# Reading a minibinder interface on a Wickerhamomyces HIT protein

The target is a HIT domain-containing protein from Wickerhamomyces.

Target sequence: MSFRYALENYIKNPSFEKEARVYEDDKFVVIKDGFPKATIHYLILPKDLKISKQNPLTVFKNKELREDTSKIISQIREKILKRLRDEFNIEEDEDFIQVGVHSVPSMNNLHVHLVTRDFNSERLKHKQHYNSFTTKFFVNFEDLPLRDGDERLDADTMEKVKKTSDQICVYCGKNYKNKFAELKKHLTQEFNDKYKNKKRKIEVIEID

Starting minibinder: QSKKSKRRKFILQIMLEILKALLKKKPSEEMDEMADAIENEDFDDMTDDDFEMFIRIFLHLVKEALQ

A model of the two together, with the target as the first chain:
């Protein structure tokens, strides 16, 4: 089996990373991404192996798959929002959760990302990680299936977008160009200011 | 070859030797497939995350084989 089908292990091997599994039924398994790029980062994996091996940009021409996947997305969004409130004291709405596919995935098993827009994670380590979620390299689920002629269908163009786009901060819009280390520090500071400092202030007031 | 590529080749060779030793004791389709991947695929373009996932799968297979 090619290493590019490594996610198939979550479909075929129930004992593989049991604690990463957040939802499962006869058609889907939902997992925590092994290398999360934000506070919460889940993957929806359709279990049908023929579907799993198809192009994420066009497979949702299949209306039944698209409708079934949409239902799972809605359910998992609610779980993510609850987890954000309960575990992280983060109160956000469903727009905080970015849902879609990579235009050129590194793994060939079909997977739909659900990722929180904070991008606060130790596993966010490179410009290309950030750009894969913050540029048109990330195709929103609402845009799927892509129609013929969509530039996002051109893998070479999208790889160039991922590699060469300037890094724009999701919080403040500042252009960090190629300076990932500065962006990373800034993302951490923005996250702390918005979510951790607010939590700390509340706790201090209550103690007094 | 880069230092990263040389380190990956060394790790992959160790993994392959372990898989071959385990396969002599007990057949496993998953271990056979991984050994074939190590022998036949190019890992130089693999992302660090994907390479780490490959190692996690290897460790899972070894754990199951030793139980």
């Amino acid at each position: 089996m090619s290493f590019r089908y490594a996610l198939e292990n979550y479909i075929k091997n129930p004992s593989f990373e049991k604690e990463a599994r957040v939802y499962e039924d006869d058609k889907f398994v939902v997992i925590k991404d092994g290398f999360p790029k934000a506070t919460i980062h889940y993957l929806i994996l359709p279990k049908d192996l023929k579907i799993s091996k198809q192009n994420p940009l066009t497979v949702f021409k299949n209306k039944e798959l698209r409708e079934d996947t949409s239902k799972i997305i809605s359910q998992i969004r609610e779980k993510i929002l609850k987890r954000l409130r309960d575990e992280f004291n983060i109160e956000e709405d469903e727009d905080f959760i970015q849902v879609g596919v990579h235009s050129v995935p590194s793994m060939n098993n079909l997977h739909v990302h659900l990722v929180t827009r904070d991008f606060n994670s130790e596993r966010l380590k490179h410009k290309q990680h950030y750009n894969s979620f913050t540029t048109k390299f990330f195709v929103n689920f609402e845009d799927l299936p892509l129609r013929d002629g969509d530039e996002r269908l051109d893998a070479d163009t999208m790889e160039k977008v991922k590699k060469t786009s300037d890094q724009i901060c999701v919080y403040c819009g500042k252009n960090y160009k190629n300076k990932f280390a500065e962006l990373k520090k800034h993302l951490t500071q923005e996250f702390n200011d918005k979510y951790k400092n607010k939590k700390r202030k509340i706790e201090v007031i209550e103690i007094d | 070859q880069s230092k990263k590529s040389k380190r990956r080749k060394f790790i992959l060779q160790i993994m392959l030797e372990i898989l071959k030793a385990l396969l002599k004791k007990k057949p496993s389709e998953e271990m056979d497939e991984m050994a074939d991947a190590i022998e036949n695929e190019d890992f130089d373009d693999m992302t660090d995350d994907d390479f780490e996932m490959f190692i996690r799968i290897f460790l899972h297979l070894v754990k199951e084989a030793l139980q």

None of these binders has been made or tested, so every structure and outcome is a prediction.

## Round 1

Problem: How does K6A+M31L+H60Q compare with the starting binder, our first reference?

Solution: It ranks far worse, with no reliable placement on the target. Only H60, in the binder's third helix, had steady contacts, against target S15 and F16. Losing its ring may matter, but three simultaneous replacements leave the cause open.

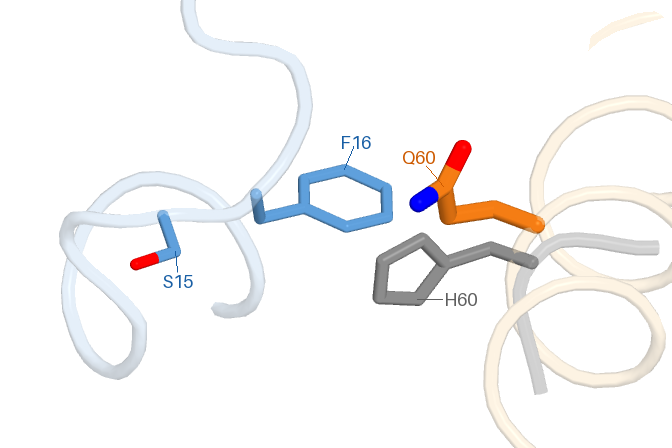
H60Q beside target S15 and F16, with the old side chain gray, the new one orange and target residues blue. Here and below, any dashes link polar atoms that lie close in one sampled model; the discussion ignores those that don't recur across predictions.

## Round 2

Problem: What does L61Y do in the third helix?

Solution: Predicted affinity rises, and this becomes the reference. Leucine had no lasting contact, whereas tyrosine lies against target N9 and hydrogen-bonds to N9 and N13. Its reach and hydroxyl probably suit these amides, outweighing a few contacts lost nearby.

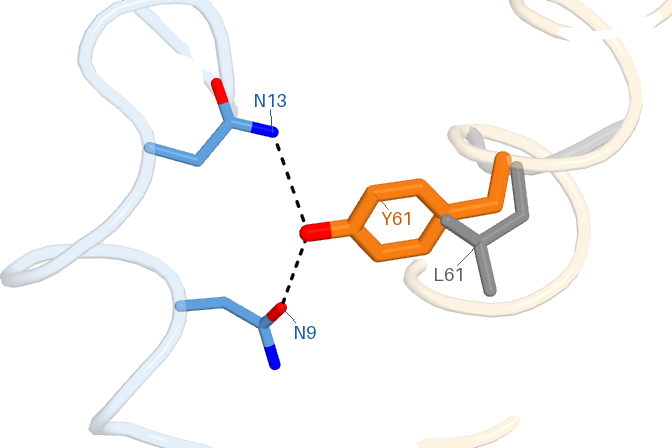
L61Y with target N9 and N13.

## Round 3

Problem: What about tyrosine earlier in that helix, D49Y?

Solution: Computed binding drops sharply, and the replacement is discarded. Binder D49 rested against target F35 and formed a salt bridge with target K37. Tyrosine removes the charge and adds bulk, either of which could explain why no convincing pose emerges.

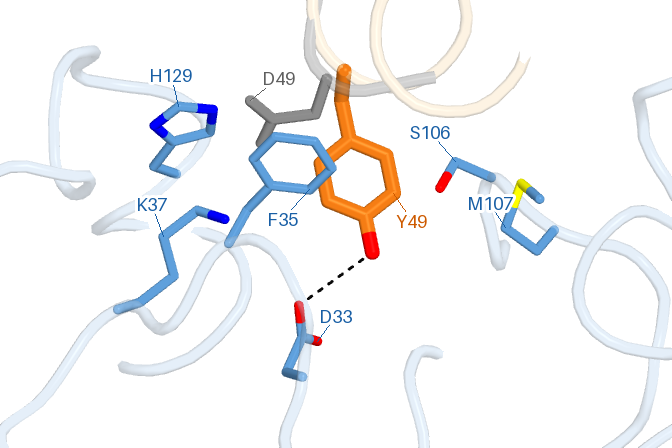
D49Y among target D33, F35, K37, S106, M107 and H129.

## Round 4

Problem: How does I57K, midway along the third helix, fare?

Solution: It is far inferior by the score, so isoleucine stays. Binder I57 fitted against target A6, N9 and F16, while the lysine variant cannot be placed with confidence. Burying a charge in this largely nonpolar spot is probably costly.

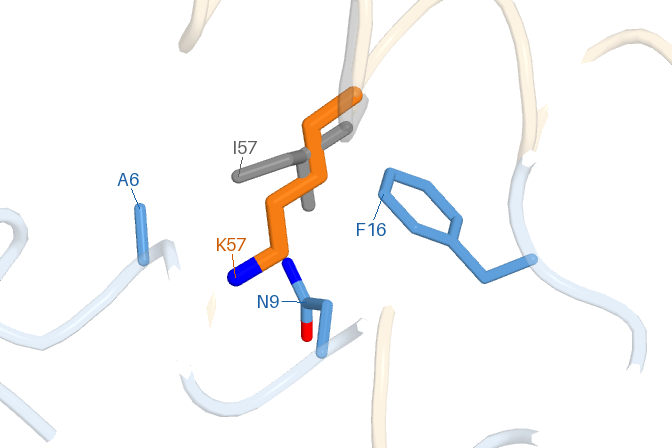
I57K with target A6, N9 and F16.

## Round 5

Problem: Does D49E change the prediction?

Solution: The ranking hardly moves, and aspartate stays. Glutamate preserves the contacts with target F35 and K37 and adds a hydrogen bond to target H129, for no net benefit. Compared with D49Y, this suggests that the site welcomes an acid of either length.

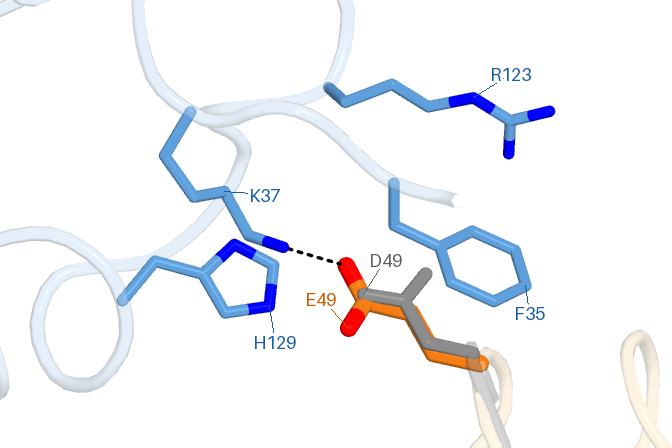
D49E with target F35, K37, R123 and H129.

## Round 6

Problem: What follows from H60D?

Solution: Predicted affinity falls steeply, and the reference holds. Like histidine, aspartate hydrogen-bonds to target N13 and touches F16, although binder Y61 loses its bond to N13. The contacts alone hardly explain so large a fall; a carboxylate may be uncomfortable beside the target's aromatic ring.

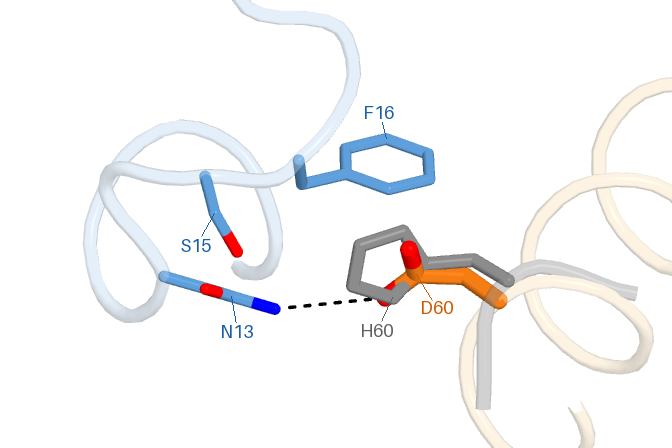
H60D with target N13, S15 and F16.

## Round 7

Problem: What is the effect of E33Q in the second helix?

Solution: Computed binding is about level, so the replacement is not kept. Binder E33 touched target M1, while glutamine has no steady partner. Neither that contact nor the charge appears important.

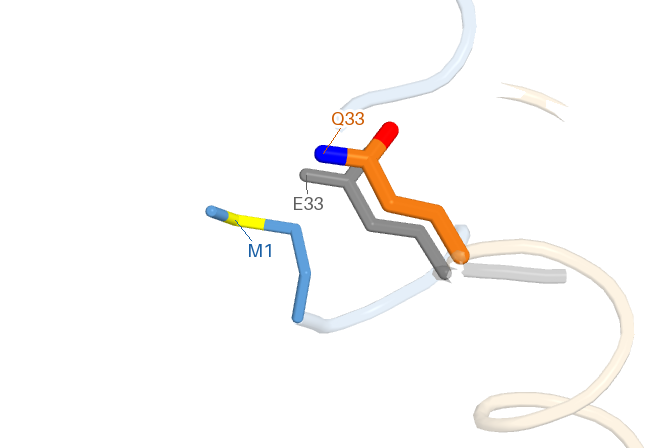
E33Q near target M1.

## Round 8

Problem: How does H60F compare?

Solution: It ranks better and is carried forward. Phenylalanine gives up histidine's hydrogen bond to target N13 but lies against both S15 and F16, while binder R56 gains a bond to the backbone of target G34. Together with H60D, this suggests that nonpolar ring packing matters more here than hydrogen bonding.

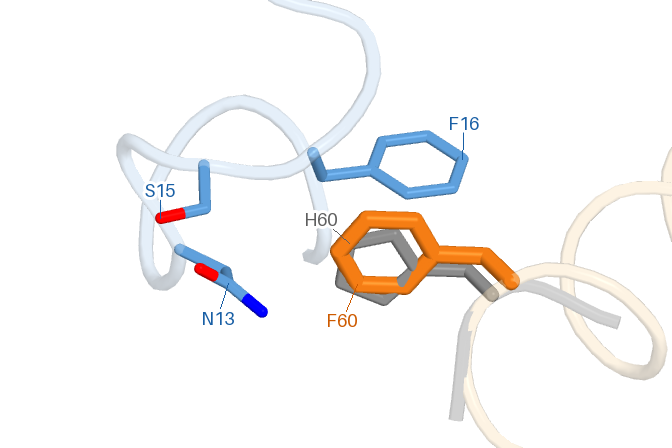
H60F with target N13, S15 and F16.

## Round 9

Problem: Does K24A in the first helix make a difference?

Solution: Predicted affinity is essentially unchanged, and lysine remains. Neither side chain steadily touches the target, consistent with a position outside the interface.

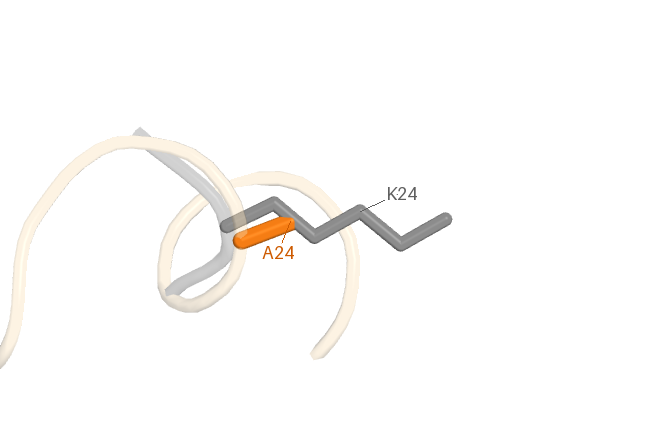
K24A, with no target residue close enough to draw.

## Round 10

Problem: What does A37S do in the second helix?

Solution: It ranks about the same and is not adopted on its own. Alanine only grazed target M1, whereas serine hydrogen-bonds to the backbone of target F3. The new bond may merely repay the cost of taking a hydroxyl out of water.

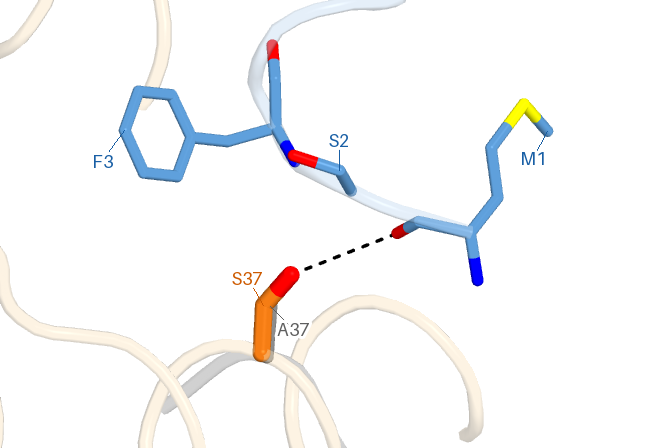
A37S with target M1, S2 and F3.

## Round 11

Problem: What happens with A37S+M46A+M53L?

Solution: Computed binding goes up, and all three enter the reference. Binder S37 again bonds to the backbone of target F3, and A46, in the loop before the third helix, retains methionine's contact with F3. In that helix, L53 keeps target F35 and adds A6.

Since serine alone was neutral, the other replacements or their combination probably supply the gain. Branched leucine may fit this nonpolar patch well, but it is not tested alone.

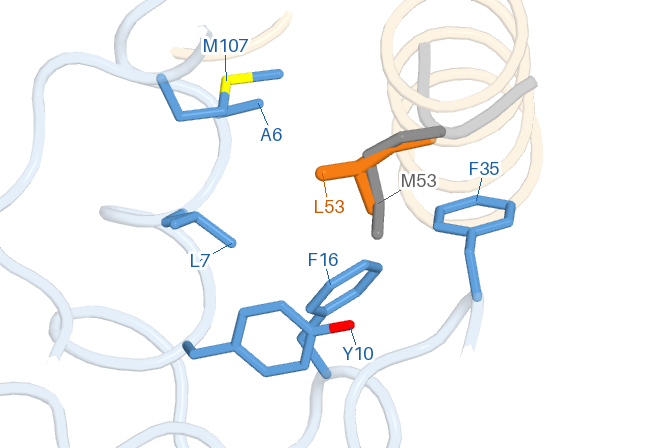
M53L among target A6, L7, Y10, F16, F35 and M107.

## Round 12

Problem: How does E30P+D36N+E41D+I57V fare?

Solution: The set is superior by the score and becomes the reference. Binder positions 30 and 36, in the second helix, have no steady target contact before or after. In the loop, D41 keeps glutamate's contacts with target S2 and F3, except the hydrogen bond to the F3 backbone. V57 holds target N9 and F16 but leaves A6.

Elsewhere, binder S37 gains packing on target S2, and binder D49 regains a salt bridge to target R123. Shorter side chains might let the binder settle more comfortably, though no single replacement can take the credit.

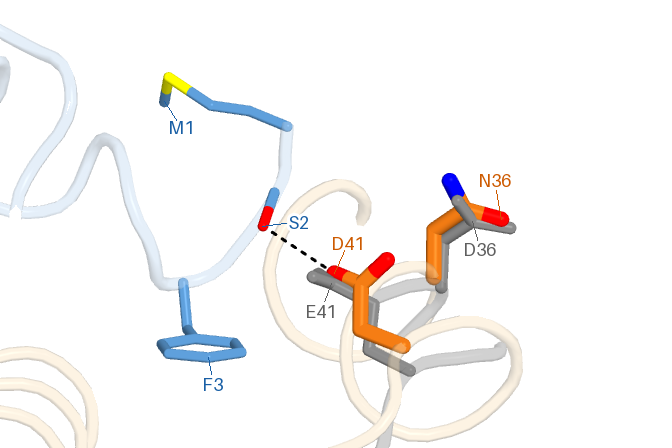
E41D and D36N near target M1, S2 and F3.

## Round 13

Problem: What comes of D50M in the third helix?

Solution: Predicted affinity holds steady, so aspartate stays. It hydrogen-bonded to target S106 and touched M107; methionine packs against both and also F3. Binder D45 gains a salt bridge to target R4 as D49 loses its bridge to target R123. These exchanges seem to balance.

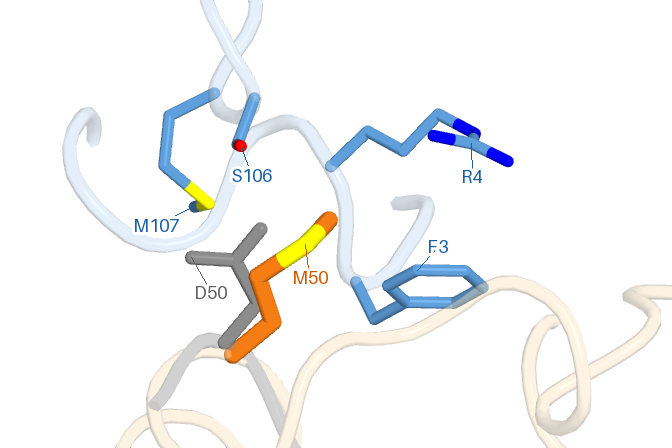
D50M with target F3, R4, S106 and M107.

## Round 14

Problem: Where does D42N+D49F+L53A+V57A rank?

Solution: It ranks far worse and is discarded, with the binder in a different pose. F49 loses aspartate's contacts with target F35, K37 and R123. A53 leaves target A6, L7 and F35, only brushing other residues, and A57 trades target N9 and F16 for F3. Loop position 42 loses a marginal touch on target F3. Removing an acid and two nonpolar anchors together probably undermines the original fit.

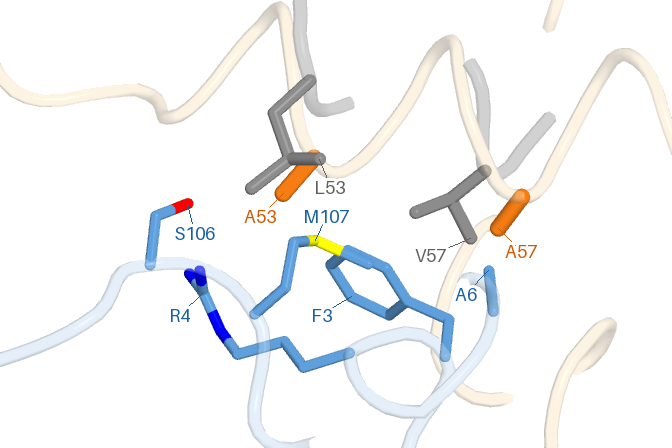
L53A and V57A with target F3, R4, A6, S106 and M107, the old binder overlaid on the new pose.

## Round 15

Problem: And D45G+D49Q+L53M+R56N?

Solution: Computed binding goes down, leaving the reference in place. Binder Q49 hydrogen-bonds to target K37 but cannot form aspartate's salt bridges. M53 swaps target L7 for F16, and loop position 45 remains peripheral. N56 removes a positive charge near target R123, yet gives up most of arginine's packing on F35. Binder S37 and D41 also lose hydrogen bonds to target F3 and S2. The missing acid at 49 is one plausible cause among several.

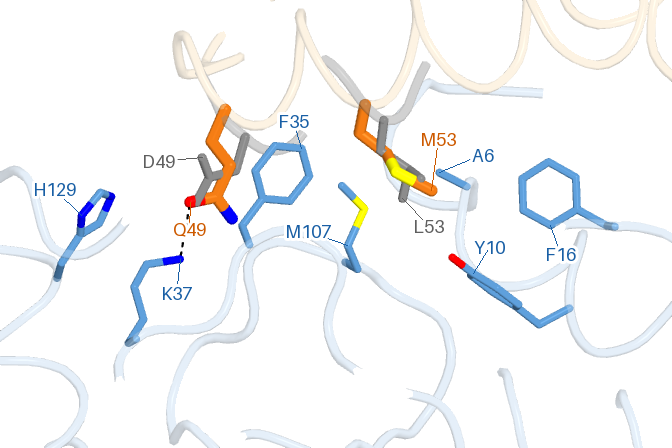
L53M and D49Q among target A6, Y10, F16, F35, K37, M107 and H129.

## Round 16

Problem: What is the result of D45A+F54W+F60V?

Solution: Predicted affinity falls a long way, and none is kept. Binder position 45 still just brushes target R4, while W54 in the third helix adds target S2 to its F3 contact. V60 keeps only target F16, losing N13 and S15, and binder Y61 loses its bond to N13. Valine may be too small, or tryptophan too bulky; this round cannot separate them.

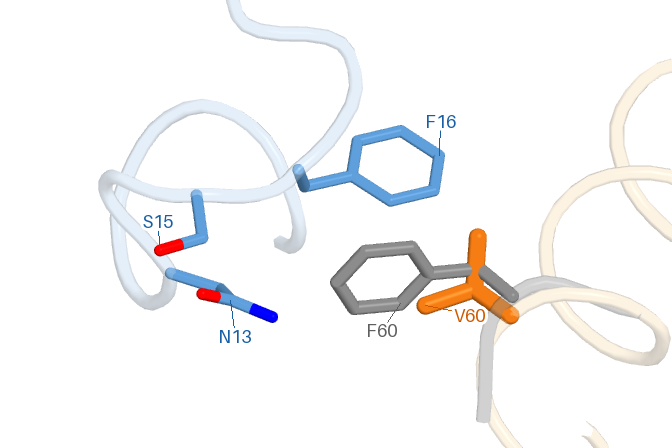
F60V with target N13, S15 and F16.

## Round 17

Problem: Does T47S in the loop shift the outcome?

Solution: The two designs rank about equally, and threonine stays. Its faint contact with target S106 disappears with serine, apparently at little cost.

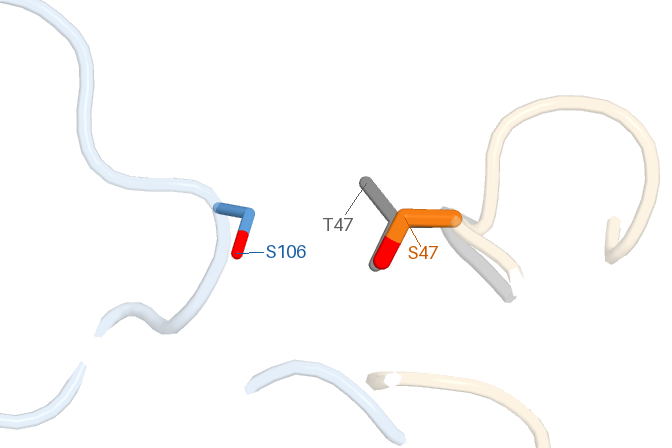
T47S near target S106.

## What this target wants from a binder

The best design is the round 12 reference, carrying E30P+D36N+A37S+E41D+M46A+M53L+I57V+H60F+L61Y. It ranks far better than the start, with a confidently predicted interface.

Final sequence: QSKKSKRRKFILQIMLEILKALLKKKPSEPMDEMANSIENDDFDDATDDDFELFIRVFLFYVKEALQ

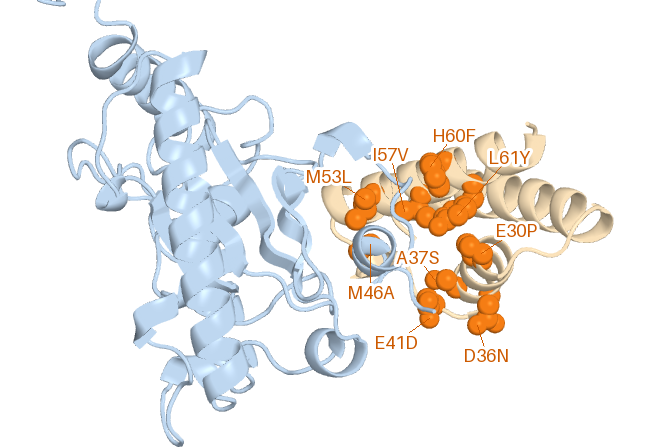
The final complex, with the target pale blue, the binder pale orange and side chains that differ from the start as orange spheres.

The predictions favor an interface carried mainly by the binder's third helix. The clearest gains come from phenylalanine at 60, against target N13, S15 and F16, and tyrosine at 61, bonding to target N9 and N13. Medium-sized nonpolar residues suit binder positions 53 and 57, which cover target A6, L7, N9, F16 and F35. Position 49 favors an acid facing target K37 and R123, with binder E52 also pairing with R123, while position 50 accepts aspartate or methionine.

A second patch surrounds target S2 and F3, where binder S37 and D41 offer hydrogen bonds and F43, A46 and F54 provide packing, though their individual value is less certain.

The predictions argue against lysine at binder position 57, aspartate at 60 and tyrosine at 49. Combinations that remove the acid at 49 or shrink the side chains at 53 and 57 to alanine, or at 60 to valine, also rank poorly, while an extra hydrogen bond alone does not guarantee a predicted gain.